The target was a DUF3846 domain-containing protein from Gammaproteobacteria.

Target sequence: MSICDEAMSKATNKGYLITAEGCTPVDIPKEDGLQTMYKLIGCSMVQSFDWELSNGKTVSLYLDEEGLFSSGIKLGCILHGADSPVVGNIIVLGTPDYSDGEGYDTSAPEDFEEHQLIARKGLLDICA

Starting binder sequence: GNLEIRVHLIELEEENVPPGYERWALIIAIRDDEGKQYIFLFNLEKEEGSDEFRILSVEIWIR

Predicted complex (target, then binder):
């Protein structure tokens, strides 16, 4: 129960973190990915859903489901094809691989760019 | 029951905005005591230097 688990614990998926400052590559651990996501997003509950990019590829998005009710939010976005806003940092990974029936996260497309996902981007007023 | 309300006013970085104009979004998020969410998105425009917004559209979600 050990060597295989240890090898997988060292592996990461490559993804992207979208913040008010821009879009940067990130590594998300395959075993402890949620903890890394909590830190990067700044939340205690992450939800995910698949989303079709403007170039036709599909990715998985991770964000704070309760972001609209959080304080200190600096980023607000409208995604391509959506009419519902999202706020807060966003993590982009590939769609889950269900070939073994359990589902594993995968890396985001290497050619991912923020404009493929976000149609309208804005910064929240910080004067509060 | 209590209502939790959050208001977000966001200046948007949009292409093709006419010179002298700004695009904004006003988001009003309301959550009731059962956790149901009501989200209003007002798409706004204003002239630079003005303090008056024009509503371009309103969209509503219930989650």
């Amino acid at each position: 129960m050990s060597i295989c688990d240890e090898a997988m614990s060292k592996a990461t998926n490559k993804g992207y973190l979208i913040t008010a400052e821009g879009c940067t590559p990130v590594d998300i651990p395959k075993e402890d990915g949620l903890q890394t996501m909590y830190k990067l997003i700044g939340c205690s509950m992450v939800q995910s859903f698949d989303w079709e990019l403007s170039n036709g590829k599909t990715v998985s998005l991770y964000l704070d489901e309760e972001g609209l009710f959080s304080s200190g939010i600096k980023l607000g976005c409208i995604l391509h094809g959506a009419d519902s806003p999202v706020v807060g940092n966003i993590i982009v990974l590939g769609t889950p691989d269900y070939s073994d029936g359990e589902g594993y996260d995968t890396s985001a497309p290497e050619d991912f760019e923020e404009h493929q996902l976000i149609a309208r981007k804005g910064l929240l007023d910080i004067c509060a | 029951g209590n209502l939790e309300i959050r208001v977000h006013l966001i200046e948007l970085e949009e292409e093709n905005v006419p010179p002298g104009y700004e695009r904004w979004a006003l988001i009003i998020a309301i959550r009731d005591d059962e956790g149901k969410q009501y989200i209003f998105l007002f798409n706004l425009e204003k002239e630079e230097g003005s303090d008056e917004f024009r509503i371009l559209s309103v969209e509503i979600w219930i989650r």

All structures were computed rather than measured, and every verdict on binding is a prediction drawn from a modeled interface.

The first design paired R31I in binder strand 2 with W61L in strand 4 and was predicted to diminish binding. Neither it nor the starting binder could be placed reliably on the target, so contacts offered no explanation. The starting binder remained the reference, the best design so far.

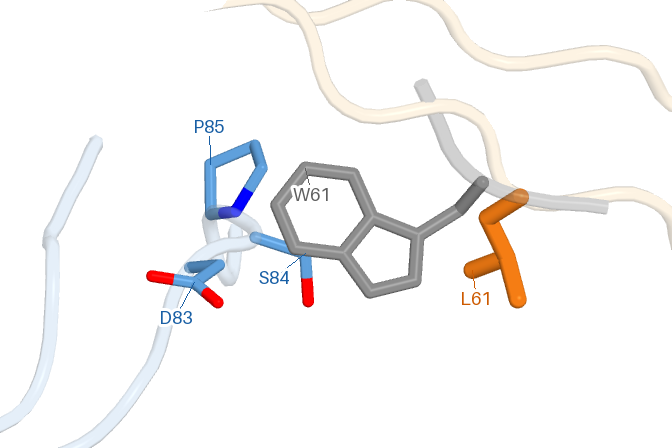
W61L beside target D83, S84 and P85, with the old side chain gray, the new one orange and target residues blue. These views use one predicted model apiece and draw its polar contacts as dashes; the text goes by what most predictions agree on, which may be fewer bonds.

H8F, in strand 1, was predicted to be neutral. Exchanging a polar ring for a hydrophobic one left the binding mode unresolved, and the swap was not kept.

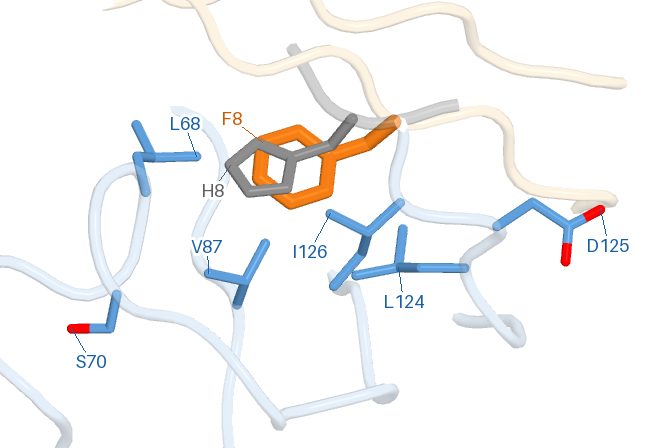
H8F with target L68, S70, V87 and L124 to I126.

Combining R31Y in strand 2 with Q37E and I39F in strand 3 was predicted to be deleterious. With two added aromatic rings and a more negative charge, the binder still had no dependable placement, and the cause was unclear.

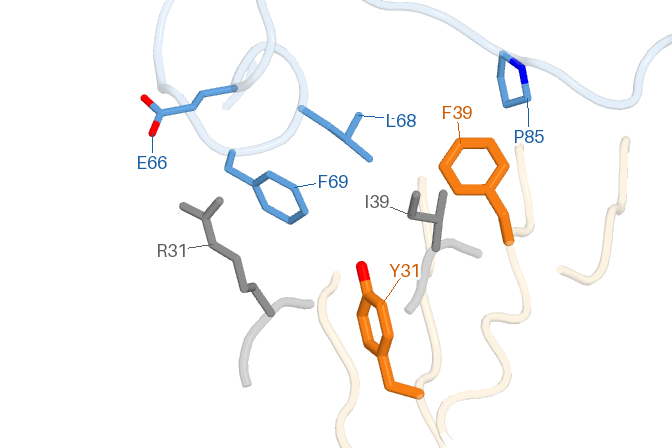
I39F and R31Y with target E66, L68, F69 and P85.

L12F in strand 1, E13L in the following loop and I30V in strand 2 were together predicted to boost binding, and a defined complex emerged. Binder F12 lay against target R120, K121 and G122, L13 grazed target K121 and L123, and V30 brushed target F69. The ring and the leucine plausibly suited the nonpolar portions of these long side chains, although no swap could be credited alone. This design became the reference.

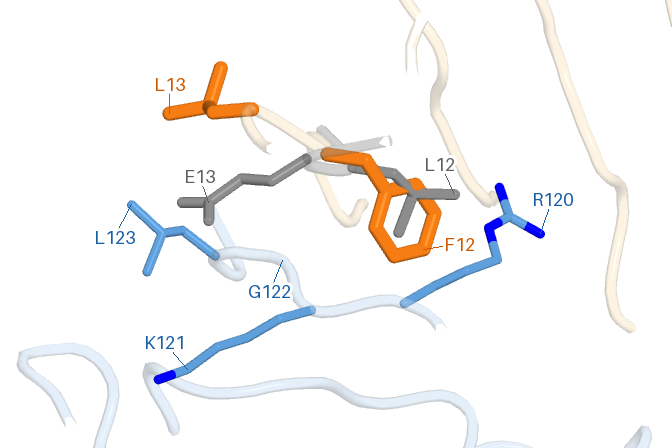
L12F and E13L with target R120 to L123.

A29V, in strand 2, was predicted to diminish binding. Valine met target L68 and F69 just as alanine had, while binder R6 gained a hydrogen bond to the target F69 backbone and binder I27 lost contact with target L68. The branched side chain may have been too bulky for this spot.

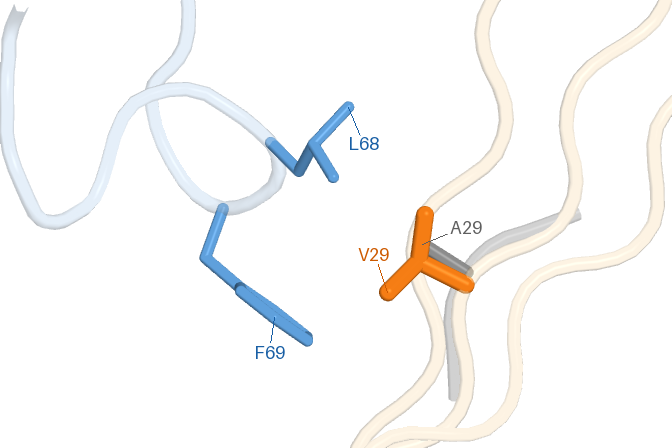
A29V with target L68 and F69.

The strand 1 charge reversal E4K was predicted to be deleterious. Both side chains rested on target F69, and binder R6 and I27 changed contacts as they had with A29V. These small shifts did not clearly explain the result.

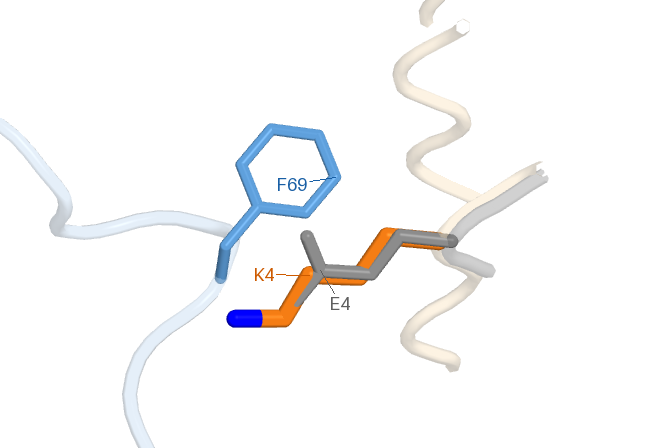
E4K with target F69.

A design carrying E4D, the loop swap E14R and the strand 2 swap I27H was predicted to diminish binding sharply. In the reference, these positions had touched target F69, target K121 (lightly), and target L68 and P85, respectively. The variant had no reliable placement. An arginine near a lysine, or a polar ring on a hydrophobic surface, could have contributed, but the effects were inseparable.

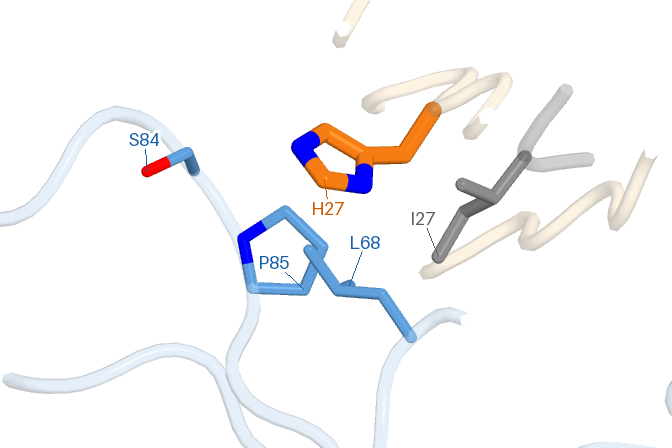
I27H with target L68, S84 and P85.

I10Y, in strand 1, was predicted to be strongly beneficial. Isoleucine had reached only target G122 and L124. Tyrosine kept these contacts, added target L75, G76, V87 and L123, and hydrogen-bonded to the target I73 backbone. Its ring probably filled a hydrophobic hollow while its hydroxyl secured the edge.

Elsewhere, binder R6 bonded to the target F69 backbone and binder I39 met target P85. Binder H8 and I27 lost their respective contacts with target L124 and L68, and binder L9 lost a backbone hydrogen bond to target D125. I10Y was carried into the reference.

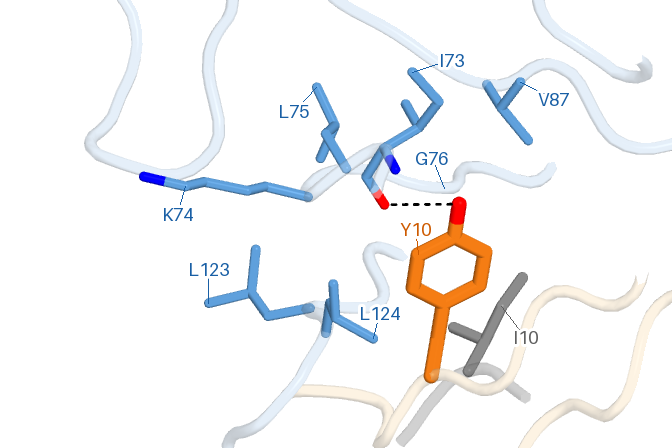
I10Y with target I73 to G76, V87, L123 and L124.

For E22L, in strand 2, the prediction was strongly deleterious. Neither residue touched the target consistently, yet binder I39 lost target P85, and binder W61 lost target D83 and P85. The effect was presumably indirect, perhaps through the shape of the binder's sheet.

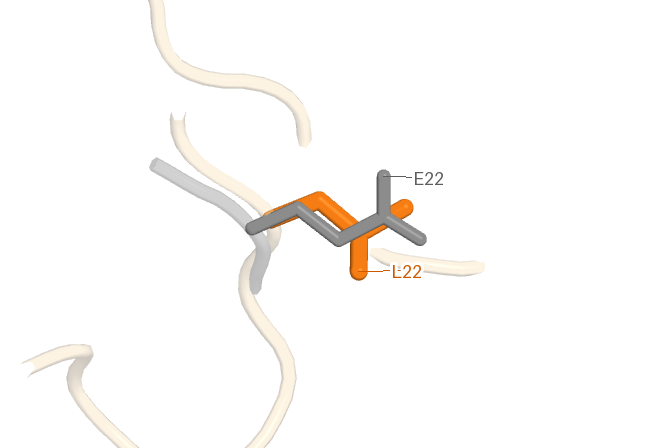
E22L, with the old binder overlaid on the new pose and no target residue near enough to draw.

E11L in strand 1 and W61H in strand 4 were jointly predicted to boost binding. Position 11 kept its backbone hydrogen bond with target L123 but stopped touching target I126. The smaller H61 retained target D83 and S84 while giving up P85. These losses did not explain the gain, and neither swap was tested alone. Both entered the reference.

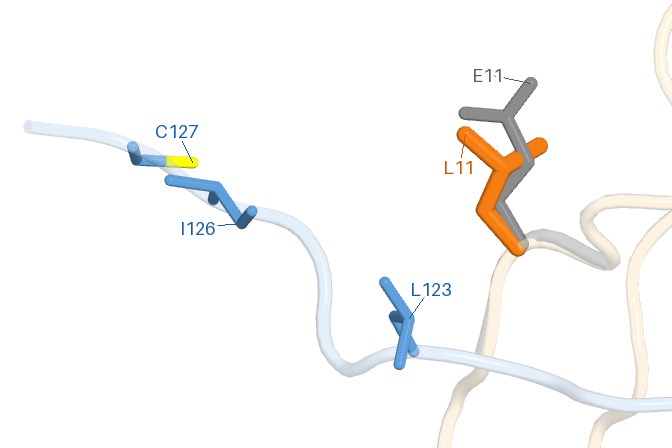
E11L with target L123, I126 and C127.

L41M, in strand 3, was predicted to diminish binding greatly. Both residues contacted target I78 and P85, so no lost partner accounted for the drop. The compact, branched leucine may have fitted more snugly than the flexible methionine.

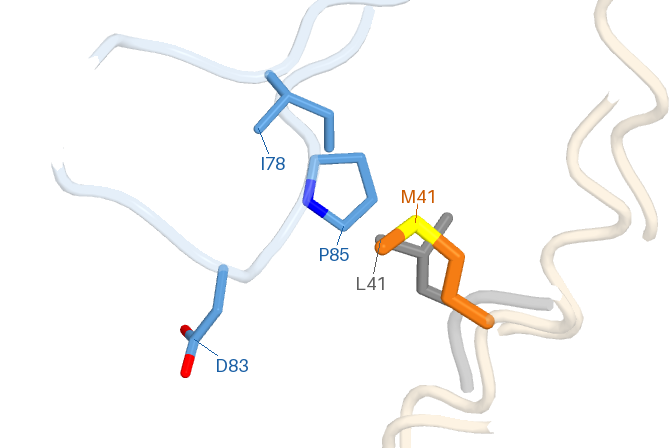
L41M with target I78, D83 and P85.

Together, H8Y, Y10T and A29W were predicted to be highly deleterious, and the complex could no longer be modeled with confidence. Binder H8 had touched target L68 and bonded to its backbone, Y10 had occupied the hollow, and A29 had sat against target L68 and F69. Shrinking position 10 probably left a gap, and enlarging the others may have caused crowding, though their shares were unknown.

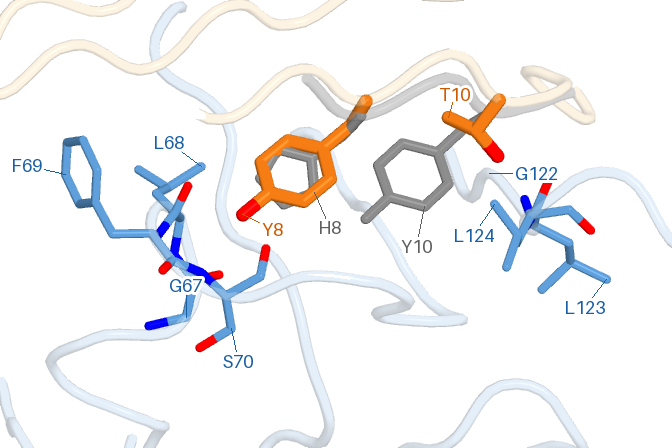
Y10T and H8Y overlaid on the earlier pose, with target G67 to S70 and G122 to L124.

R6E, in strand 1, was predicted to be beneficial. Arginine had contacted target L68 and F69 and bonded to the F69 backbone. Glutamate gave up that bond but lay along the whole target loop segment from L68 to S71, suggesting that the shorter side chain fitted it better. Binder H8 also gained target V87, H61 shifted from target S84 to P85, and R63 bonded to the backbone of target P85, a residue that binder I39 no longer touched. This design became the reference.

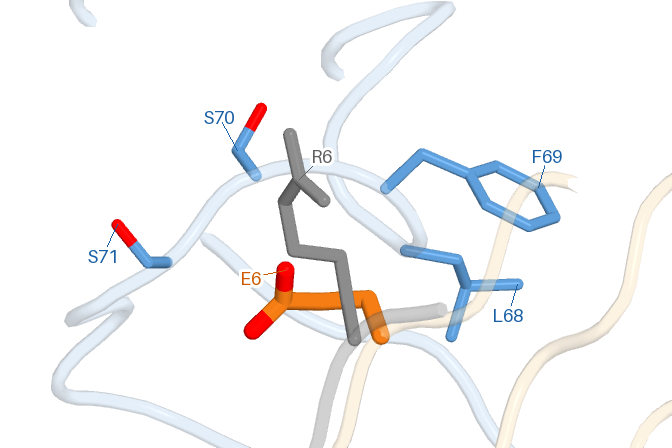
R6E with target L68, F69, S70 and S71.

Y10W was predicted to diminish binding markedly. Tryptophan reached target C77, I78 and P85 but lost L75, V87 and the hydrogen bond to I73. Binder E6 also let go of target L68, S70 and S71. The larger ring seemed to displace the binder, and new contacts from binder H8 to target D125 and from binder L41 to target P85 did not compensate.

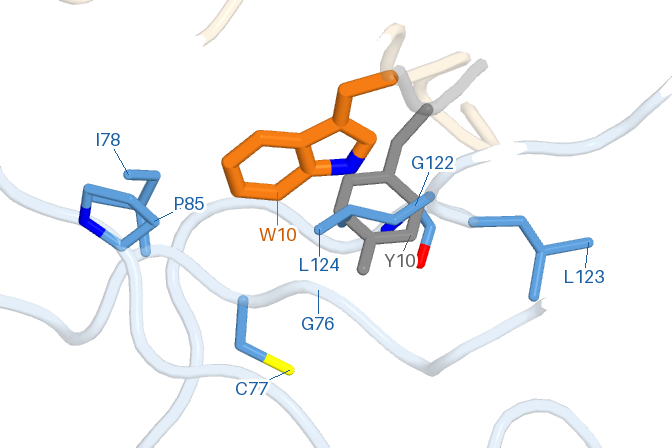
Y10W with target G76 to I78, P85 and G122 to L124.

Y10M was predicted to be strongly deleterious. Methionine held only target G76, G122 and L124, with no bond to I73, and binder E6 lost target S71. Hydrophobic character alone apparently could not replace tyrosine's shape and hydroxyl.

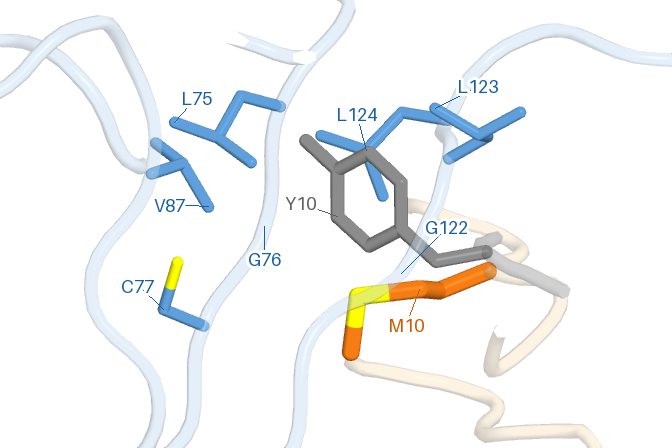
Y10M with target L75 to C77, V87 and G122 to L124.

On its own, E4D was predicted to diminish binding substantially. Glutamate had only skimmed target F69, and the shorter aspartate made no lasting contact. Since the charge was unchanged, reach may have mattered, but so faint a contact hardly explained so large an effect.

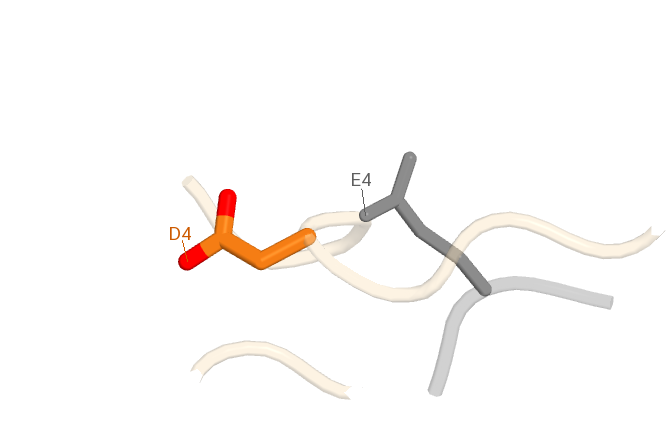
E4D, with the old binder overlaid on the new pose and no target residue within drawing range.

Pairing A29S with the strand 4 swap E59A was predicted to be very deleterious and left no trustworthy placement. Binder A29 had faced target L68 and F69, whereas E59 had lain near the similarly charged target D83. A hydroxyl on the hydrophobic patch might have outweighed any relief of repulsion, but neither swap was isolated.

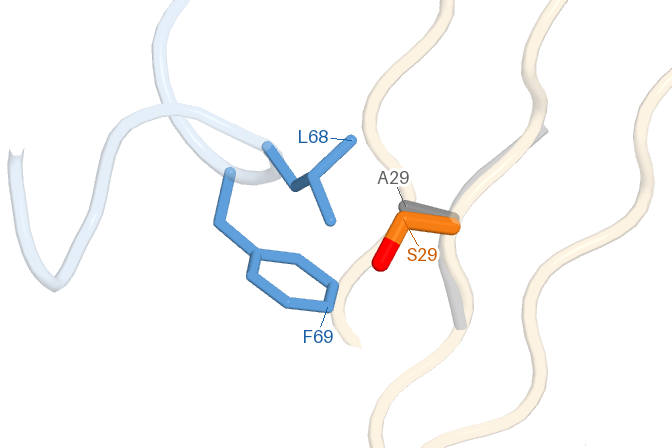
A29S overlaid on the earlier pose, with target L68 and F69.

V30W was predicted to diminish binding severely. Valine had made only glancing contact with target F69, yet with tryptophan the binding mode became uncertain. Because neighboring strand residues point to opposite faces of a sheet, the bulky ring may have disturbed the binder's own packing.

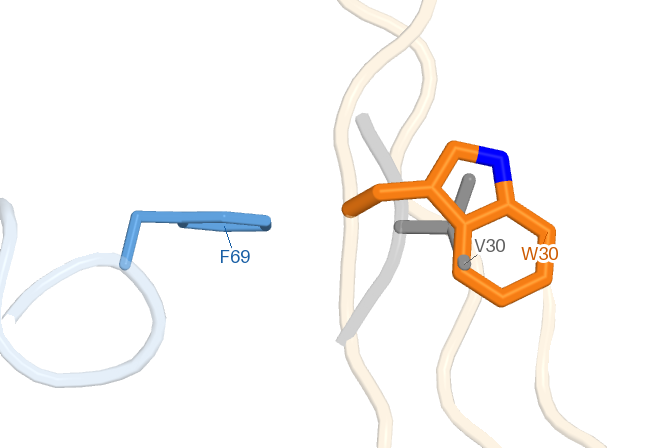
V30W overlaid on the earlier pose, with target F69.

The best design overall was the reference established by R6E. It carried R6E, I10Y, E11L, L12F, E13L, I30V and W61H, had a confidently modeled interface, and was predicted to bind far better than the starting binder.

Final binder sequence: GNLEIEVHLYLFLEENVPPGYERWALIIAVRDDEGKQYIFLFNLEKEEGSDEFRILSVEIHIR

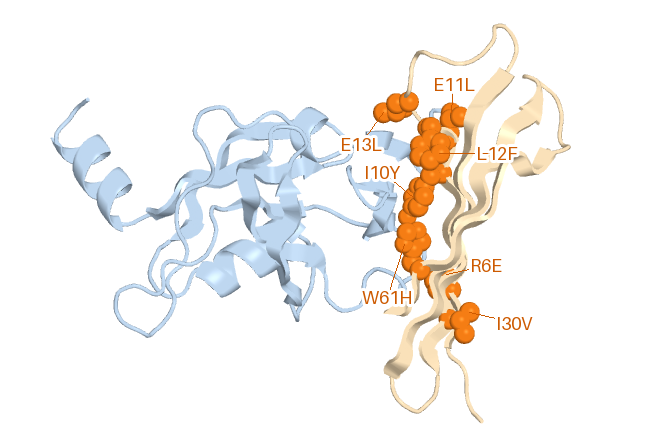
The whole final complex, with the target pale blue, the binder pale orange and side chains that differ from the start as orange spheres.

The predictions favored an interface carried by binder strand 1 and the adjoining loop. The clearest preference was for tyrosine at position 10, with its ring among target L75, V87 and L124 and a hydrogen bond to the target I73 backbone. Binder L11 and L13 paired backbone to backbone with target L123 and K121, while the aromatic F12 covered target I78, R120 and K121. Along the target's L68 to S71 loop, glutamate was favored over arginine at binder position 6, and binder H8 supplied a hydrogen bond to the backbone.

The favored design also kept the small, nonpolar A29 against target L68 and F69, I27 on target P85, and L41 on target I78. Polar contacts surrounded these, including salt bridges from binder E14 to target R120 and from binder R31 to target E66, and hydrogen bonds from binder N43 to target R120 and from binder R63 to target S84 and P85.

The predictions disfavored isoleucine, methionine or tryptophan at binder position 10, extra bulk at 29 or 30, and methionine at 41. They also favored leaving binder E4 and E22 alone, even though these made little or no contact with the target.